# A helical minibinder against a bacterial zinc-dependent peptidase

The site on this bacterial zinc-dependent peptidase posed a problem of mixed chemistry. Nonpolar side chains lay among positively charged ones, beside loops that offered backbone hydrogen-bonding groups. A binder had to cover the oily surface without leaving polar groups stranded, cut off from both water and a partner.

Target sequence: MKKFKILIFLLCEINDKALAELKSHLQNVFGLDVEVTSHSVDLSFAYNERRKQYSGEEILRKAEKNKRNSHEKWLLIADVDLYSDGLNFIFGLANPYSGVSIISLTRLRQQFYGKPENEKLFIERLKKEATHELGHLFYLGHCMDKKCVMHFSNSLYDTDVKSDYFCERCQKLLFNMKT

Starting binder, 63 residues: MLKMLLSMSEEEIKKWLKENAKDQDAYVEIMIKIIEEGEDDEDFEEVEYILAKVVYIYDSYMR

Co-folded model of the target and the binder:
């Protein structure tokens, strides 16, 4: 049996309550240990001046250079606006080959959209996006069930209407990966 | 199945998936079969490589 663990790498400050709820949620839905570390990292190498955004691919590529095993599944948490080639923006990005993923807090906040802050909504969105990207690292594809956390999100609305848990079908695959 | 997929290009895998993983249930069964073929193998990295390639290709056309 392969034994996996989840590592969260904080590349930014995050509210303590949000982090605690995220960690608890990930331990629950994956049934795995979750460890959190903080790293002071200059992301300017990934910055695109014309777009005013950071390349998710370049950040992942740099992080992957430090990864030495397949049993660790990494989630980077950043607070910069991300893009991926061919897209106007992304909420997150995963590389299932390397076991490294990233999410950005920037577009999960009401403040980004000119609306009053809503901590509960931010935490709900955070859990959904983190679970989604980590799900890809366990080889879960996008799910057609609109309530499954693996359902793809073209917009924040898509994220808001889905759940923060795996449907039965996705859970079946995840279970087989862990045992 | 694992050895077959290892020998195929991404274009060949994509075509194969469109024919053999017509819905999510079929996709999940394929992935489980790949995992089961590797259960007795000490080198699980090859299994994970194929799983990563398959999910990457599958998601490229399932939106």
């Amino acid at each position: 049996m392969k034994k996996f663990k989840i590592l969260i790498f904080l590349l930014c400050e995050i509210n303590d309550k949000a982090l605690a709820e995220l960690k608890s949620h990930l331990q629950n839905v994956f049934g795995l240990d979750v460890e959190v570390t903080s790293h002071s990292v200059d992301l300017s190498f990934a910055y695109n001046e014309r777009r005013k955004q950071y390349s998710g691919e370049e950040i992942l590529r740099k992080a992957e250079k430090n990864k030495r095993n397949s049993h660790e599944k990494w989630l980077l948490i950043a607070d910069v606006d991300l893009y991926s080639d061919g897209l106007n923006f992304i909420f997150g990005l995963a590389n299932p080959y390397s076991g490294v993923s990233i999410i950005s807090l920037t577009r999960l906040r009401q403040q980004f959209y000119g609306k009053p802050e809503n901590e509960k909504l931010f935490i709900e969105r955070l859990k959904k996006e983190a679970t989604h990207e980590l799900g890809h690292l366990f080889y879960l594809g996008h799910c057609m069930d609109k309530k499954c956390v693996m359902h793809f999100s073209n917009s924040l609305y898509d994220t808001d209407v889905k759940s923060d848990y795996f449907c039965e079908r996705c859970q079946k695959l995840l279970f087989n990966m862990k045992t | 199945m694992l050895k077959m997929l290892l020998s195929m290009s991404e274009e060949e895998i994509k075509k194969w998936l469109k024919e053999n993983a017509k819905d999510q249930d079929a996709y999940v069964e394929i992935m489980i079969k790949i995992i089961e073929e590797g259960e007795d193998d000490e080198d699980f990295e090859e299994v994970e490589y194929i799983l990563a390639k398959v999910v990457y290709i599958y998601d490229s056309y399932m939106r």

The binder's third helix lay mainly along the target helix carrying R169, K172, L173, N176 and M177. Its fourth helix crossed the target loops carrying P96, Y97 and Y139 to H142. All structures and effects described here are a model's predictions, plausible but untested by experiment. A script chose the mutations, and each design was built from and compared with the incumbent, the best design up to that point. Mutated positions always belong to the binder.

## The target loop from Y139 to C143

Taken on its own, D to E at position 59 appeared neutral for predicted binding, and the starting design remained the incumbent. D59, in the fourth helix, rested against the target's G141 and H142 and hydrogen-bonded to the H142 backbone. The longer glutamate kept these contacts and added a hydrogen bond to the H142 side chain. Its extra flexibility may have offset that gain.

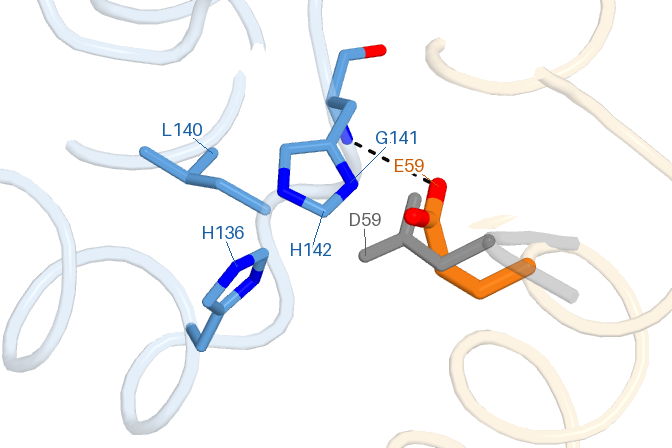
D to E at position 59 near the target's G141 and H142, with the old side chain gray, the new one orange and target residues blue. These views use one predicted model apiece and draw its polar contacts as dashes; a bond that most other predictions lack is treated as absent in the text.

The next design combined Q to R at position 24, V to I at 28, I to N at 32 and M to L at 62, and it looked like a step backward in the model. R24 hydrogen-bonded to the target backbone from L140 to H142 but gave up the glutamine's contacts with R169 and M144. I28 shifted from the target's R169 to L173, N32 traded nonpolar packing for a hydrogen bond to N176, and position 62 stayed out of contact. The binder's E29 also lost its salt bridge to K172. A looser hold on the target helix, perhaps with repulsion between the arginines, could explain the result.

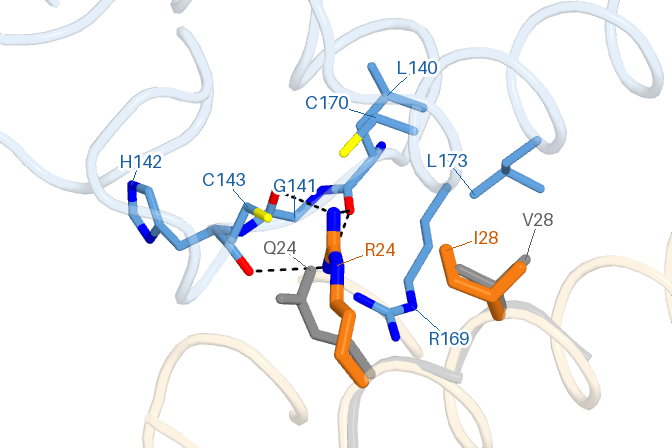
Q to R at position 24 and V to I at 28, with the target's L140 to C143, R169 and L173.

The variant with Y in place of Q at position 24 was predicted to bind better and became the incumbent. Glutamine at this third-helix position had touched the target's C143 and R169, with hydrogen bonds to R169 and the M144 backbone. Tyrosine instead hydrogen-bonded to the G141 backbone and packed against G141, H142, C143, R169 and C170. The binder's Y27 also reached G141, and its I32 reached L173. The broad ring probably filled the space between loop and helix while the hydroxyl secured it.

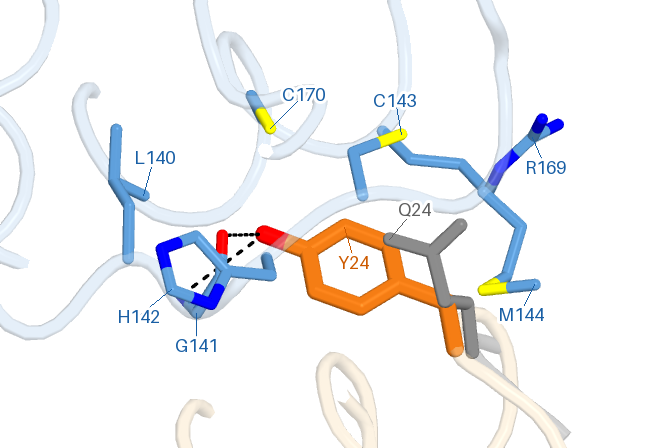
Q to Y at position 24, with the target's G141 to M144, R169 and C170.

When E to I at position 10, I to N at 32, E to Q at 45 and D to N at 59 were introduced, the modelled complex was weaker. Positions 10 and 45 had only grazed the target, and N59 kept the backbone hydrogen bond to H142. N32 again hydrogen-bonded to the target's N176, at the expense of packing on K172, L173 and N176. As before, the binder's V28 left R169 and its E29 salt bridge broke. This recurrence cast suspicion on N32, although it was never tested alone.

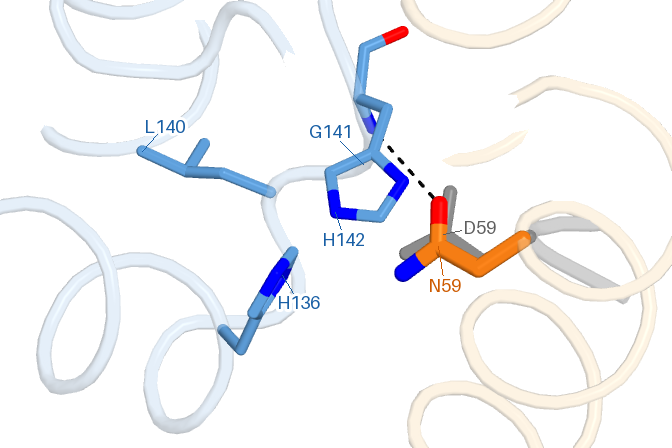
D to N at position 59, with the target's H136 and L140 to H142.

Tried alone on the Y24 incumbent, D to E at position 59 again appeared to leave predicted binding about the same, and it was not retained. The extra hydrogen bond to the target's H142 returned, while the binder's Y27 slipped away from G141.

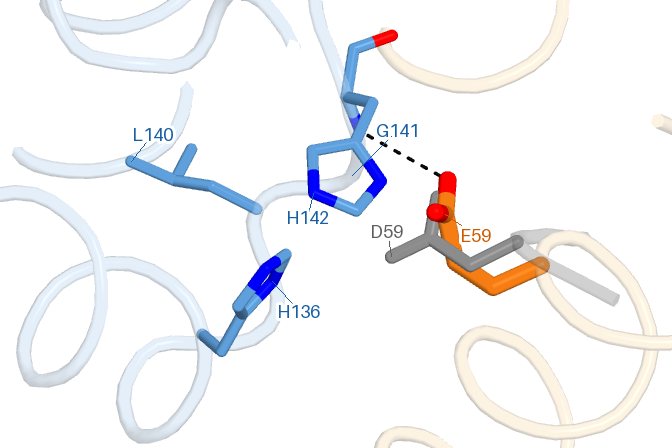
D to E at position 59, beside the target's H136 and L140 to H142.

## The third helix and its charged rim

The E to D mutation at position 29 looked like a wash in the model, so the incumbent stood. E29 had formed a salt bridge with the target's K172, which the shorter aspartate scarcely reached. The bridge probably contributed little, as is common for ion pairs exposed to water. Its loss alone was therefore unlikely to explain the earlier setbacks.

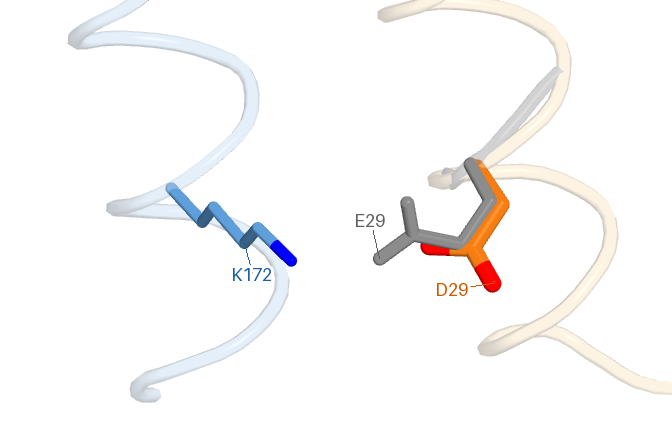
E to D at position 29, with the target's K172.

The variant with E to K at position 39 was predicted to bind about as well as the incumbent and did not replace it. E39 had only brushed the target's T179, and lysine found no lasting partner. The position seemed too peripheral for its charge to matter.

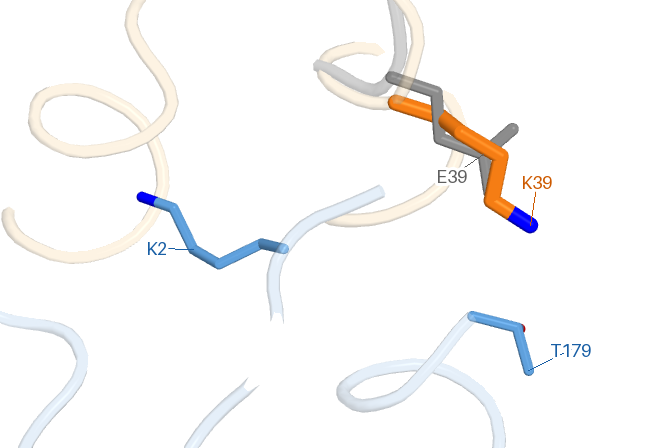
E to K at position 39, with the target's K2 and T179.

When M to H at position 31, I to N at 35, E to R at 36 and D to N at 59 were introduced, the predicted complex was far weaker. The model could not place this binder reliably, so its new contacts were unknown. In the incumbent, M31 covered the target's L173 and I35 covered N176 and M177, while E36 was marginal and D59 held the H142 backbone. Putting polar groups against leucine and methionine was a plausible cause.

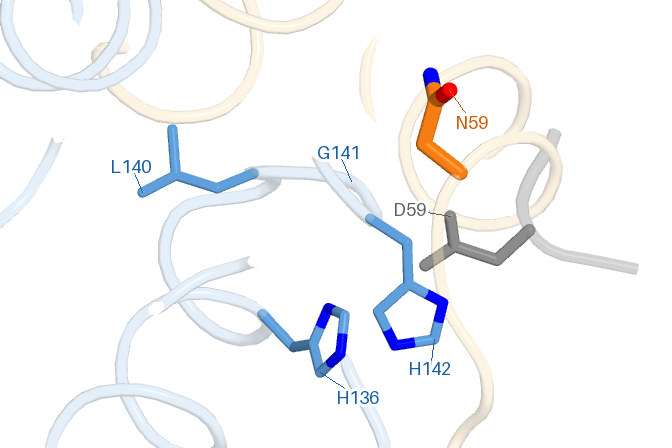
D to N at position 59, laid onto the earlier design's pose, with the target's H136 and L140 to H142.

## Packing across both binder helices

Taken together, Y to F at position 24, I to A at 35, L to F at 51 and R to M at 63 appeared to disfavor predicted binding strongly. F24 still lay against the target's C143, R169 and C170 but, lacking a hydroxyl, lost the G141 hydrogen bond, along with packing on G141 and H142. The small A35 hardly reached N176 or M177. F51 kept the leucine's partners, Y139 and M177, and M63 added H142 to its contact with F152. Despite some gains nearby, the binder's V28, I32 and F44 each lost packing on the target helix. The missing hydroxyl and the reduced bulk at 35 were both likely contributors.

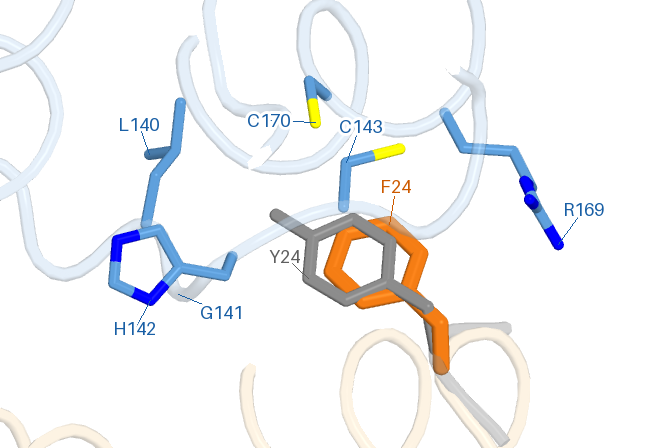
Y to F at position 24, with the target's L140 to C143, R169 and C170.

The design with Y to N at position 24, I to Q at 35, F to Q at 44 and A to L at 52 looked like a large step backward in the model. No trustworthy bound arrangement emerged. Polar amides had replaced the ring at 24 and the nonpolar cover that I35 and F44 gave the target's M177. Leucine may also have crowded the spot where A52 met P96, Y97 and Y139. These effects could not be separated.

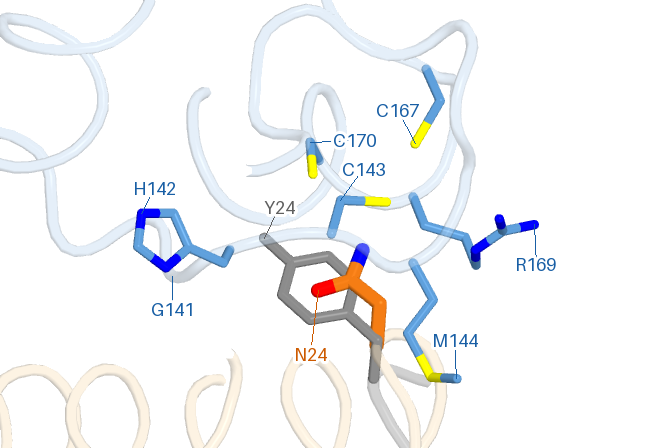
Y to N at position 24, with the target's G141 to M144, R169 and C170.

The variant with E to K at position 39, I to L at 50, V to L at 55 and D to E at 59 was predicted to bind better and became the incumbent. K39 grazed the target's M1, L50 made no regular target contact, and L55 packed on P96 and Y139 as valine had. E59 again added its hydrogen bond to H142. The binder's E45 settled against S70, while its Y27 left G141 and its F44 left K2.

Because K39 and E59 had each been neutral alone, the gain probably involved the leucines or the combination. Leucine favors helices more than valine or isoleucine does and may have steadied the fourth helix. The contacts themselves gave no clear explanation.

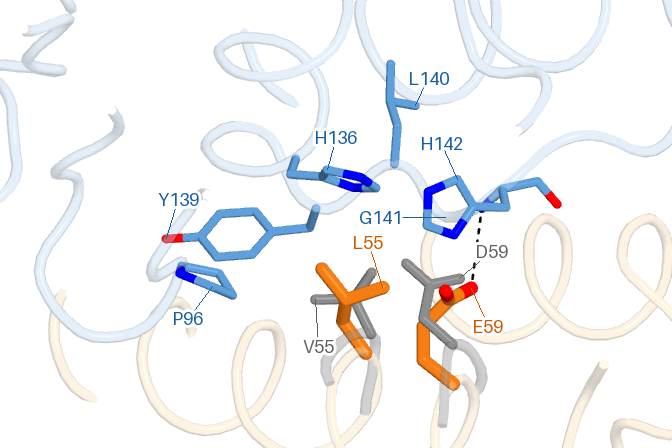
V to L at position 55 and D to E at 59, with the target's P96, Y139, G141 and H142.

## The fourth helix at S70, K73 and Y139

When D to S at position 25, I to E at 35, K to E at 39 and E to R at 48 were introduced, the modelled complex was much weaker. E48 had hydrogen-bonded to the target's S70 and Y139, formed a salt bridge with K73 and packed on F4 and Y139. Arginine kept only the Y139 packing and may have been repelled by K73. S25 lost the salt bridge to R169, E35 set a charge against nonpolar M177, and E39 stayed clear of the target. The binder's F44 moved from M177 toward F4, S70 and H71. Several charge mismatches probably added up.

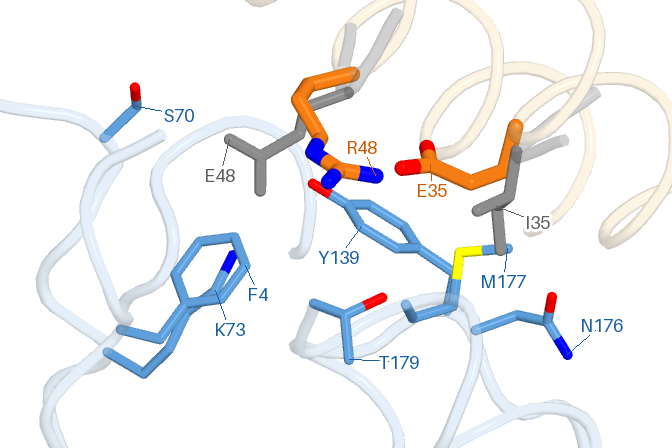
E to R at position 48 and I to E at 35, with the target's S70, K73, Y139, N176 and M177.

As a group, E to V at position 10, I to L at 35, E to W at 48 and E to H at 59 appeared to disfavor predicted binding heavily. V10 was out of contact, L35 kept the isoleucine's partners, and H59 retained the hydrogen bond to the H142 backbone but not to its side chain. W48 packed on the target's F4, Y139 and M177, while the binder's F44 lost M177. The glutamate's bonds to S70, K73 and Y139 all disappeared, suggesting that aromatic bulk could not replace them.

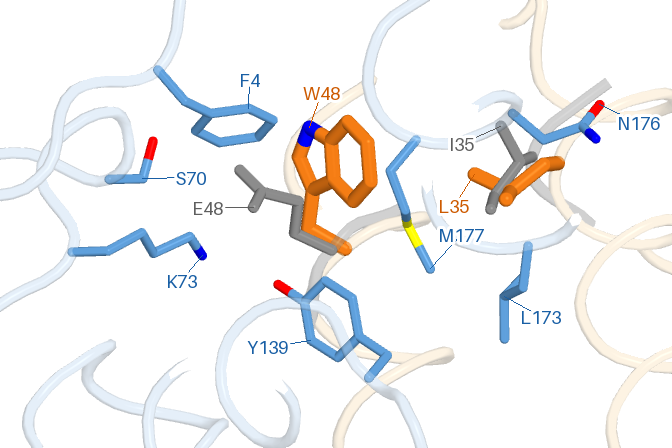
E to W at position 48 and I to L at 35, with the target's F4, K73, Y139 and M177.

The E to G mutation at position 45 looked like a draw in the model and was not kept. Glycine removed the packing against the target's S70, so that contact appeared dispensable.

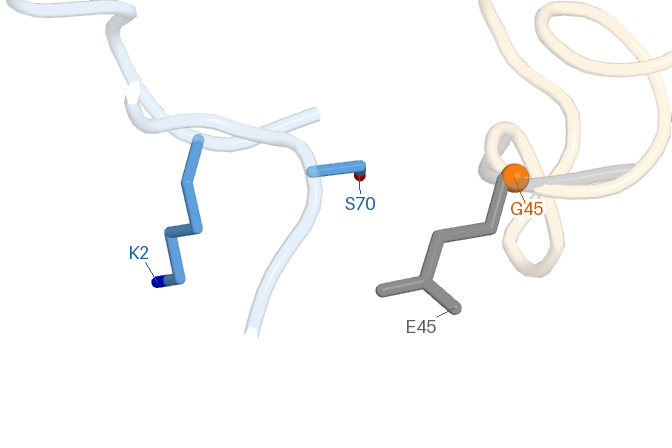
E to G at position 45, with the target's K2 and S70.

The variant with V to F at position 28, I to V at 32, E to N at 48 and L to I at 55 was predicted to bind far worse than the incumbent. N48 still touched the target's S70 and hydrogen-bonded to Y139, but the shorter, neutral side chain lost the S70 hydrogen bond and the K73 salt bridge. V32 lost most of the isoleucine's packing on the target helix. F28 extended to L173 and I55 to L140 and G141, while the binder's Y24 lost its hold on G141 and H142, possibly displaced by them. The damage could not be assigned to one mutation.

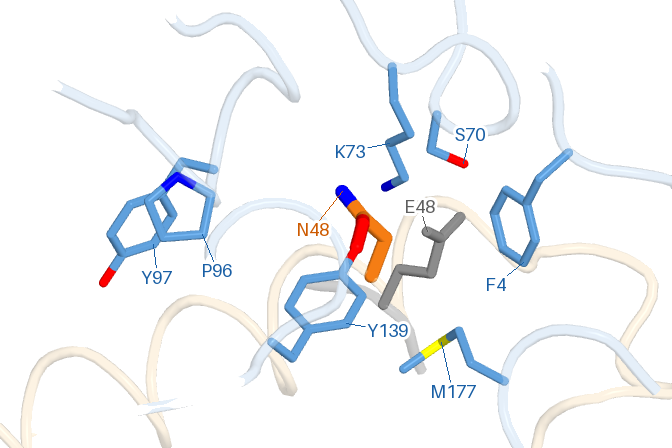
E to N at position 48, with the target's F4, S70, K73 and Y139.

## What the site asked of a binder

The best design carried Q to Y at position 24, E to K at 39, I to L at 50, V to L at 55 and D to E at 59. It had a confidently modelled interface and was predicted to bind far better than the starting design.

Final binder: MLKMLLSMSEEEIKKWLKENAKDYDAYVEIMIKIIEEGKDDEDFEEVEYLLAKVLYIYESYMR

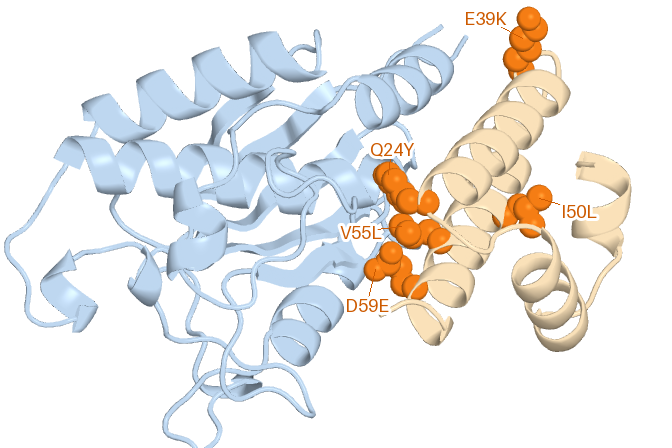
The final complex, with the target pale blue, the binder pale orange and side chains that differ from the start as orange spheres.

The predictions favored tyrosine at binder position 24, spanning the target's G141 to C143, R169 and C170 and hydrogen-bonding to the loop backbone. This was the only gain traced to a single mutation. Evidence from combined mutations also favored glutamate at 48, facing S70, K73 and Y139, and sizeable nonpolar side chains at 31, 32, 35 and 44 over L173, N176 and M177. The best model further placed D25 against R169, and A52 and L55 against P96 and Y139. Position 59 accepted either acidic residue beside H142, while 29, 39 and 45 tolerated the single changes tried.

The predictions argued against polar or undersized residues on the nonpolar face of the third helix, against giving up the tyrosine at 24, and against removing the negative charge at 48. An added hydrogen bond or a bulkier side chain did not by itself ensure better predicted binding.